# Side-chain replacements in a minibinder against a DUF4296 domain-containing protein

The target, a DUF4296 domain-containing protein from the Bacteroidota/Chlorobiota group: MLRRLTQISLATSLAVSLALVGCSDGDVPDERLVATYADVILIRESMNDTLLVQHKVDSVLTAHSYVREDFEKDLRSMGTNPKLFKSFYDSVSVKLSLMRDTTSP

The starting binder, 87 residues in three helices: MSRRERLRRRIARYYQRLMKLIDIYERLEEEYEKAPDDGKEEIEEEMERLLEAIEEAIDKLIDLMIEYINSGAEEEERYRRRLRARA

Here is the predicted structure of the unmutated complex.
């Protein structure tokens, strides 16, 4: 349920407008979720051997204290907030760039 | 083209669509602030429709992201079955 639909109609838009204009860091994505997703995506992009890929994904999830179902639930929960989702995706993109440039050919 | 590659391309396309929708929404917010009071309702209605489209795009994108993460499970099971048959 997205409360933002009902808040968009505020004529003065005091809280929403000020948050969007004056401060953009109020929607900071969960760092554990960002790091976990970035690691998983790196595996999905780097491995052609399907025998190992889901094992490696499970290993990454466990390293971040995630059960797969909880990880997927957190992704869906984050996705109910468009601004948070954009911040999440941007953070993942930055992290992937750093991981590819500094740790892998 | 493999399923993994098709999913990656769909994710990229949906993400680009989402970014365009968000950009339009942010432009409408600026127009809303500048508009005279009797013009704000029309802009607000467009922003509401756009927000619905954004939510739908995110829902679809999350579904694709999860499918992409889990892709290869069927291929892995087929491969494991072949290995068991050889043993």
């Amino acid at each position: 349920m997205l409360r933002r639909l009902t808040q968009i109609s505020l004529a003065t838009s005091l809280a929403v407008s000020l948050a969007l204009v004056g401060c953009s860091d109020g929607d900071v994505p969960d760092e554990r979720l960002v790091a976990t997703y970035a690691d998983v995506i790196l595996i999905r992009e780097s491995m052609n051997d399907t025998l190992l890929v889901q094992h490696k994904v499970d290993s990454v999830l466990t390293a971040h204290s995630y059960v797969r179902e909880d990880f997927e639930k957190d992704l869906r929960s984050m996705g109910t907030n468009p601004k948070l989702f954009k911040s999440f995706y941007d953070s993942v993109s930055v992290k992937l760039s750093l991981m590819r440039d500094t740790t892998s050919p | 083209m493999s399923r993994r590659e098709r999913l990656r391309r769909r994710i990229a396309r949906y993400y680009q669509r989402l970014m365009k929708l968000i950009d339009i929404y942010e432009r409408l917010e600026e127009e809303y602030e500048k508009a005279p009071d009797d013009g704000k309702e029309e802009i607000e209605e467009e922003m509401e429709r756009l927000l619905e489209a954004i939510e739908e795009a995110i829902d679809k994108l999350i579904d694709l992201m999860i499918e992409y993460i889990n892709s290869g499970a069927e291929e892995e099971e087929r491969y494991r079955r072949r290995l068991r048959a050889r043993a």

The site is mostly helical. The target offers nonpolar surface at Y37, V40, F71, L75, P82, F85 and Y89, alongside charged R44, R68, E72 and R76. Binder helix 2 lies across the site, helix 1 reaches the target's F85 to D90, and helix 3 meets the target's loop residue L51.

All structures and binding changes here are computed, not measured. Each trial modifies the incumbent, the best design so far.

## Trial 1: E48S/E55F/S71K

The E48S/E55F/S71K variant is predicted to bind more weakly than the incumbent. F55 finds the target's T80 and P82, but K71 loses serine's hydrogen bonds to the target's R44 and Q54, and the binder moves. Placing lysine near arginine may contribute.

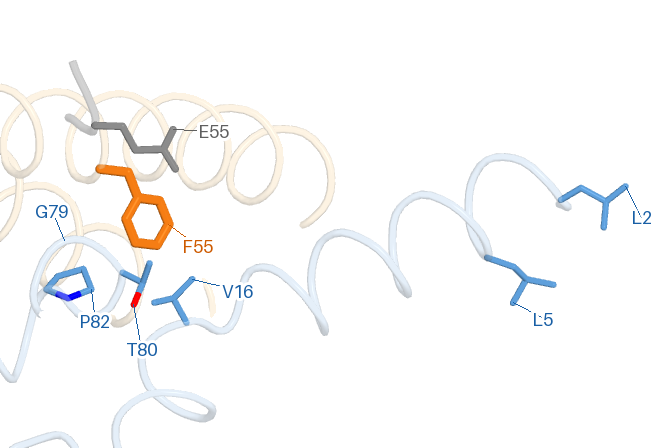
E55F near target G79, T80 and P82, with the old side chain gray, the new one orange and target residues blue. The close-ups each come from a single predicted structure, whose polar contacts are dashed; the text counts only contacts that most of the models share.

## Trial 2: E33L/E55A/I69Y

The computed outcome of E33L/E55A/I69Y is strongly negative for binding. Binder positions 33 and 55 make no lasting contact before or after. Y69 reaches more target residues, even hydrogen-bonding to R68, but loses Y37 and Q54 as the binder repositions. The ring is probably too bulky here.

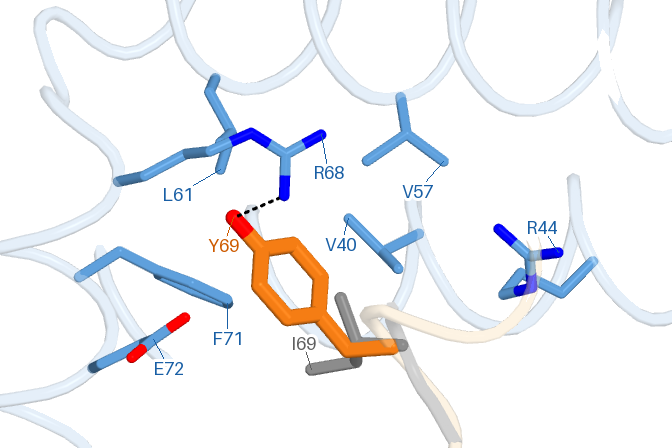
I69Y among target V40, V57, L61, R68, F71 and E72.

## Trial 3: E29R/E44D/R80S

With E29R/E44D/R80S, the predicted interaction roughly matches the incumbent's, so nothing is kept. The shorter D44 gives up hydrogen bonds to the target's S9, suggesting that they matter little. Neither R29 nor S80 engages the target.

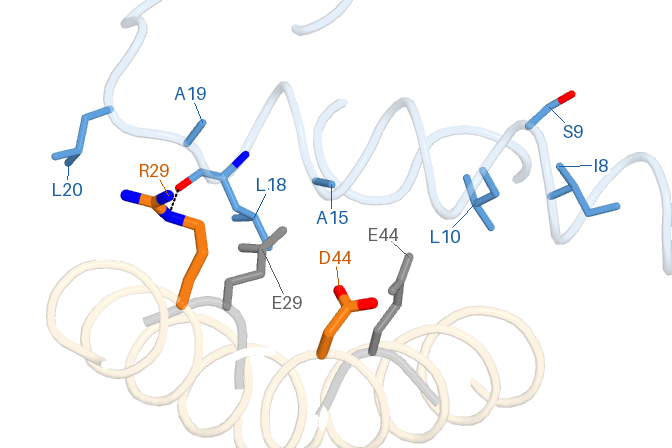
E44D and E29R near target I8, S9, L10 and L20.

## Trial 4: E44L/E55I

Bearing E44L/E55I, the binder has essentially unchanged predicted strength. L44 also abandons the target's S9, while I55 only grazes its G79 and P82. Despite some movement of the binder, both positions appear tolerant.

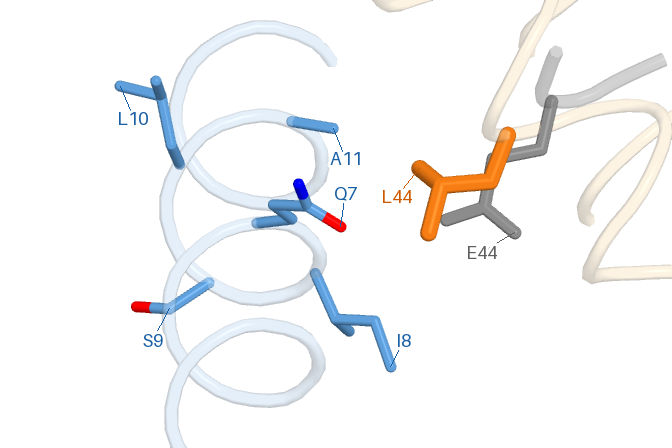
E44L beside target I8, S9 and L10.

## Trial 5: R8K/M19V/I22M

Predicted affinity after R8K/M19V/I22M stands above the incumbent's, and all three replacements carry forward. K8 forms a salt bridge with the target's E45. V19 withdraws from the target's K86, while the longer, flexible M22 settles against K86 and P82. Binder I11 also gains the target's Y89. Helix 1 plausibly fits better, though no single replacement can claim the credit.

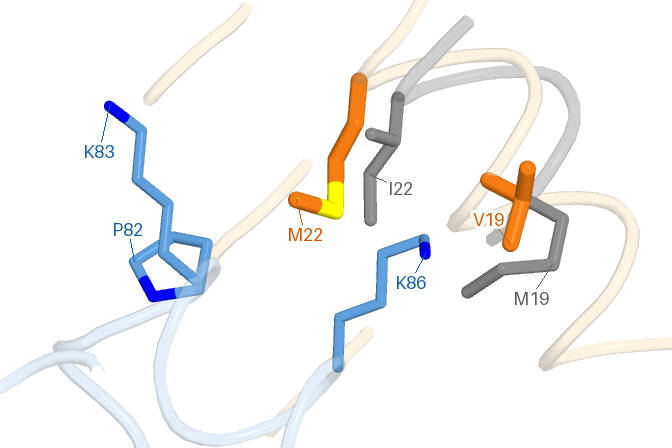
I22M and M19V facing target P82, K83 and K86.

## Trial 6: I62V/I69L/A73S

Carrying I62V/I69L/A73S, the design is expected to bind more weakly than the new incumbent. The smaller V62 loses the target's L75, L69 exchanges the target's Y37 for E72, and S73 drops a faint contact with the target's Q54. Even conservative replacements may loosen hydrophobic packing.

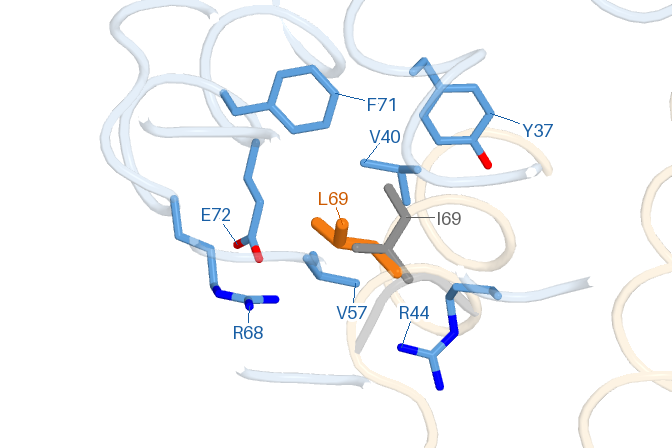
I69L among target Y37, V40, F71 and E72.

## Trial 7: I66H/I69E/E76W

The I66H/I69E/E76W variant is a far weaker binder in the model. It has no reliable placement on the target, so its contacts cannot be interpreted. Burying a glutamate where isoleucine met the target's Y37, V40 and F71 is one likely cost.

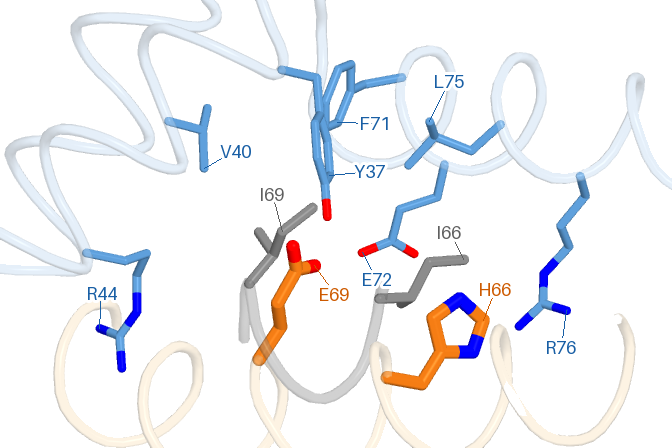
I69E and I66H overlaid on the earlier design's pose, near target Y37, V40, F71, E72 and R76.

## Trial 8: L61I/S71V

For L61I/S71V, the computed outcome is positive for binding, and this variant becomes the incumbent. I61 retains the target's F85. V71 lacks serine's side-chain hydrogen bond to the target's R44 but preserves the backbone bonds to R44 and Q54. Binder E76 now contacts the target's L52 and hydrogen-bonds to the backbone of its V53 and Q54. Better seating of helix 3 may explain the gain, with either replacement potentially responsible.

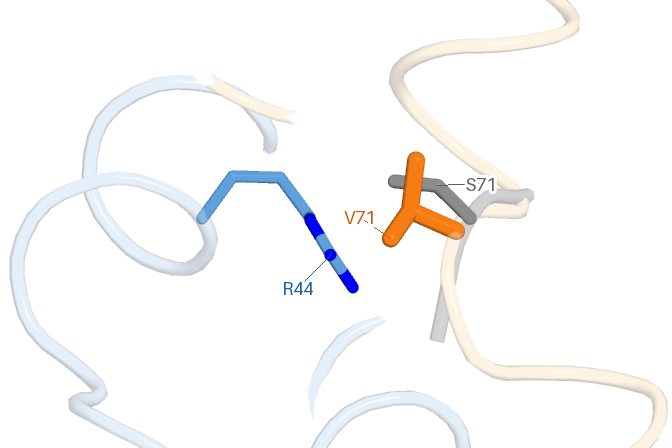
S71V beside target R44.

## Trial 9: Y25F/D59N

With Y25F/D59N, the modelled interaction is about as strong as the incumbent's, which stays. Binder position 25 remains off the interface, and N59 skims the target's G79 just as aspartate does. The bridge from K8 to the target's E45, absent in the current incumbent, reappears without evident benefit.

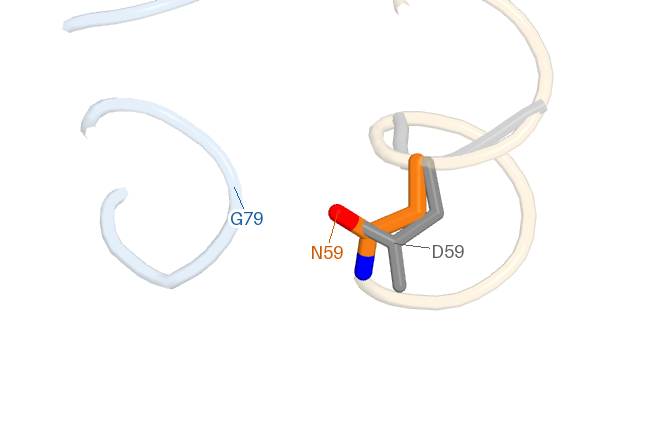
D59N near target G79, with the old binder overlaid on the new pose.

## Trial 10: Y25F/E44L

Bearing Y25F/E44L, the binder again shows little change in predicted strength. Neither position holds the target before or after, so making them more hydrophobic has little to offer.

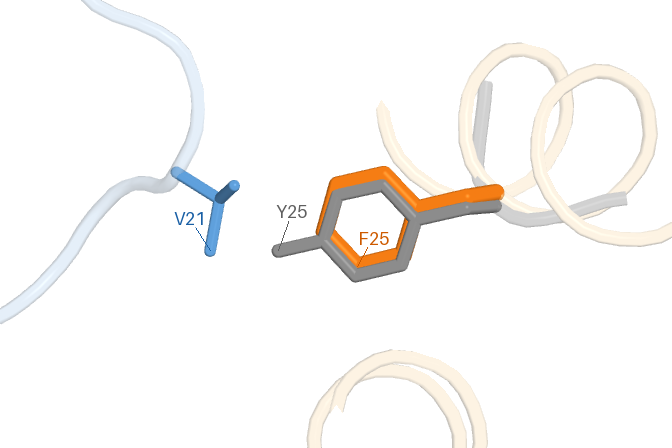
Y25F near target V21.

## Trial 11: N70D/V71E/E76I

Computed affinity after N70D/V71E/E76I falls below the incumbent's. D70 and E71 form salt bridges with the target's R68 and R44, respectively, but D70 also sits near the target's negative E72. The side chain of I76 cannot hydrogen-bond to the target's V53 and Q54 backbone, and the binder shifts. Repulsion and lost bonds may outweigh the new charge pairs.

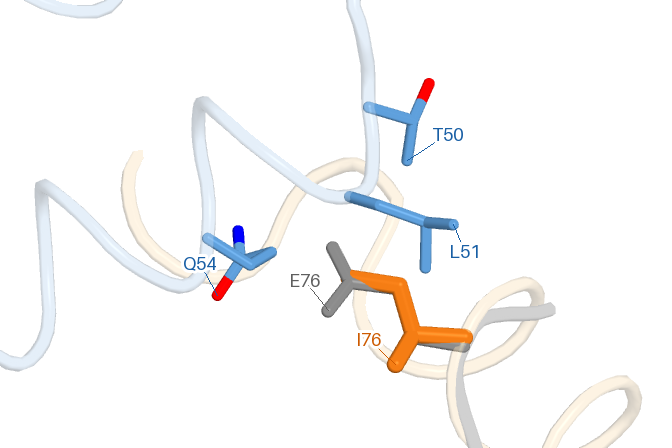
E76I near target T50, L51 and Q54, with the old binder overlaid on the new pose.

## Trial 12: L51N/E55L/Y68W

Carrying L51N/E55L/Y68W, the design is expected to bind much like the incumbent and is not adopted. W68 lies against the target's I41 and R44, as tyrosine does. Binder N51 loses a marginal contact with the target's P82, while L55 covers that proline and T80 without a net gain.

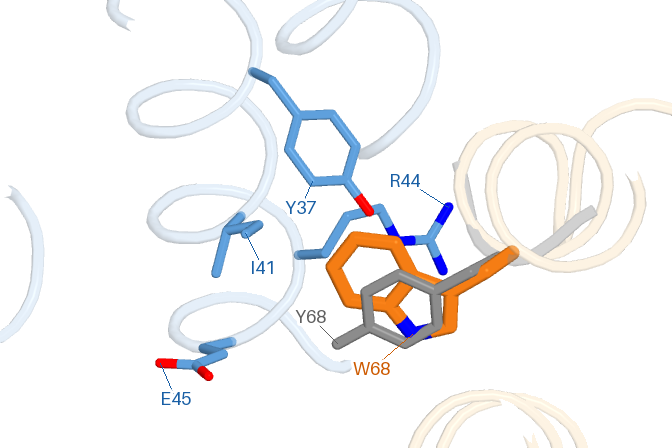
Y68W beside target Y37, I41, R44 and E45.

## Trial 13: I66W/V71Q/Y79W

Set against the incumbent, I66W/V71Q/Y79W is a weaker predicted binder. W66 leaves the target's R76 for its R68 and F71. Q71 and W79 preserve the previous contacts, but binder E76 loses the target's L52 and V53. The large ring at 66 may disturb the fit.

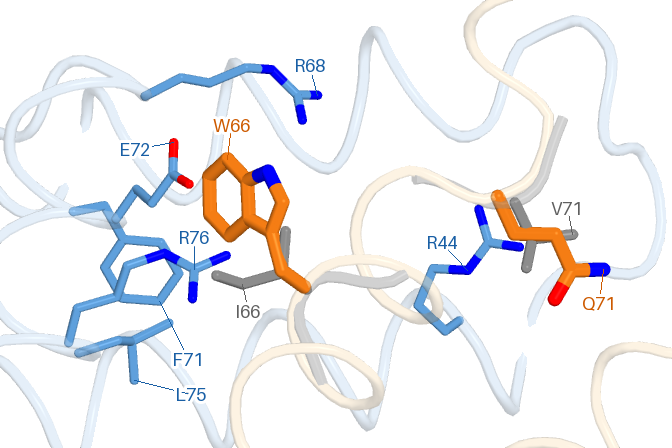
I66W and V71Q near target R44, R68, F71, E72 and R76, with the old binder overlaid on the new pose.

## Trial 14: I58V/I69V/Y79F

The computed outcome of I58V/I69V/Y79F is roughly flat, leaving the incumbent in place. V58 retains the target's G79, P82 and F85, and F79 retains its L51. V69 loses the target's F71 but holds Y37, V40 and Q54. Valine branches at the same carbon as isoleucine, which may preserve the fit.

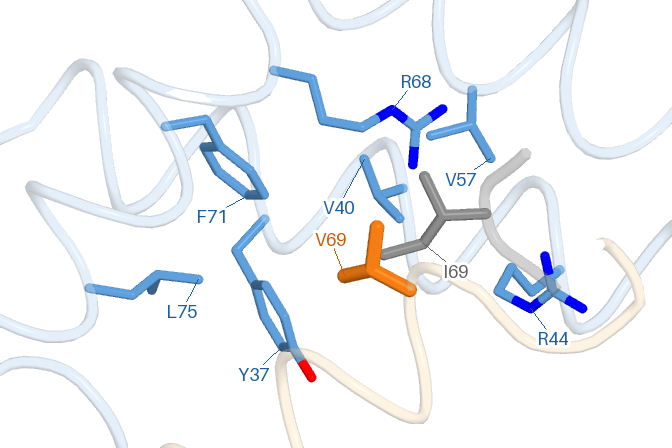
I69V among target Y37, V40 and F71.

## Trial 15: Y15K/I66M

With Y15K/I66M, the predicted interaction is weaker than the incumbent's. K15 still meets the target's Y89 but loses the hydrogen bond to its D90. M66 trades the target's R76 for F71, and neighboring binder M65 slips from the target's F85 to L75. Either replacement could be responsible.

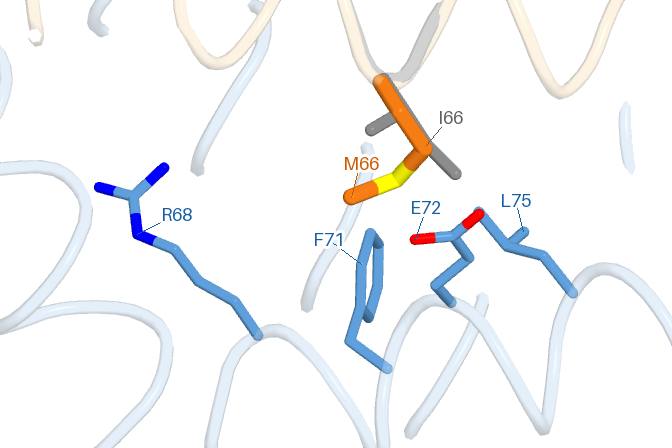
I66M near target F71, E72 and L75, with the old binder overlaid on the new pose.

## Trial 16: I66L/I69R

Bearing I66L/I69R, the binder is predicted to bind far less strongly. L66 also leaves the target's R76. R69 loses the target's Y37 and brings positive charge close to its R68, while binder V71 and E76 lose hydrogen bonds to the target's Q54 and V53, respectively. Charge in this nonpolar patch probably disrupts the surrounding interface.

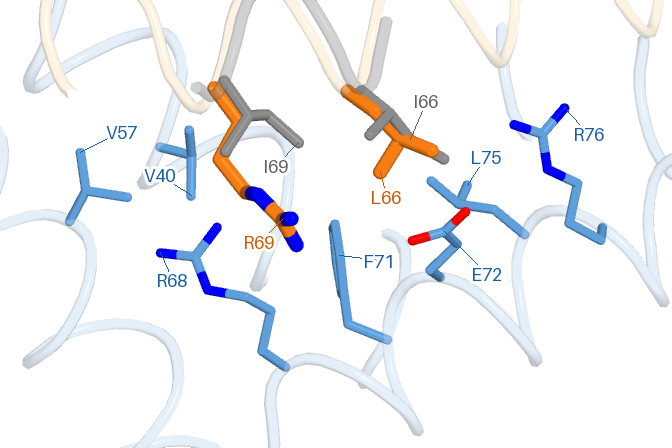
I69R and I66L among target V40, R68, F71, E72 and L75.

## The final design

The overall best comes from trial 8 and carries R8K/M19V/I22M/L61I/S71V. Its interface is modelled with confidence, and its predicted binding is far stronger than the starting design's.

Final sequence: MSRRERLKRRIARYYQRLVKLMDIYERLEEEYEKAPDDGKEEIEEEMERLLEAIEEAIDKIIDLMIEYINVGAEEEERYRRRLRARA

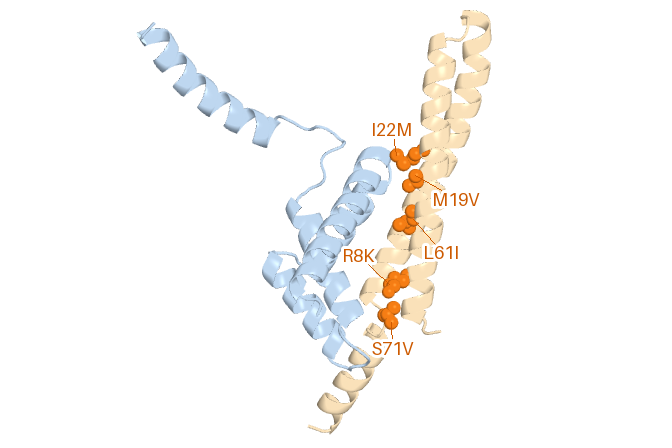
The final complex, with the target pale blue, the binder pale orange and side chains that differ from the start as orange spheres.

## What this target wants

The predictions favor a hydrophobic face on helix 2, with binder I58, I61, I62 and M65 around the target's F85. Binder position 69 suits isoleucine or valine, reaching the target's Y37 and V40. Position 66 suits isoleucine, spanning the target's E72 and R76. Every variant that changes it fares worse, although each includes other replacements.

On helix 1, the favored design sets M22 against the target's P82 and K86, and Y15 against its Y89 and D90. Further along, it uses an aromatic residue at 68 against the target's I41 and R44, neutral N70 between its R68 and E72, and compact V71 with backbone bonds to its R44 and Q54. Binder D63 pairs with the target's R76, and binder E76 hydrogen-bonds to the target's V53 and Q54 backbone.

The predictions argue against charge or a large ring at binder position 69 and, less firmly, against long polar side chains at 71. Extra salt bridges need not help, and replacements at peripheral binder positions 25, 44 and 55 bring no predicted gain.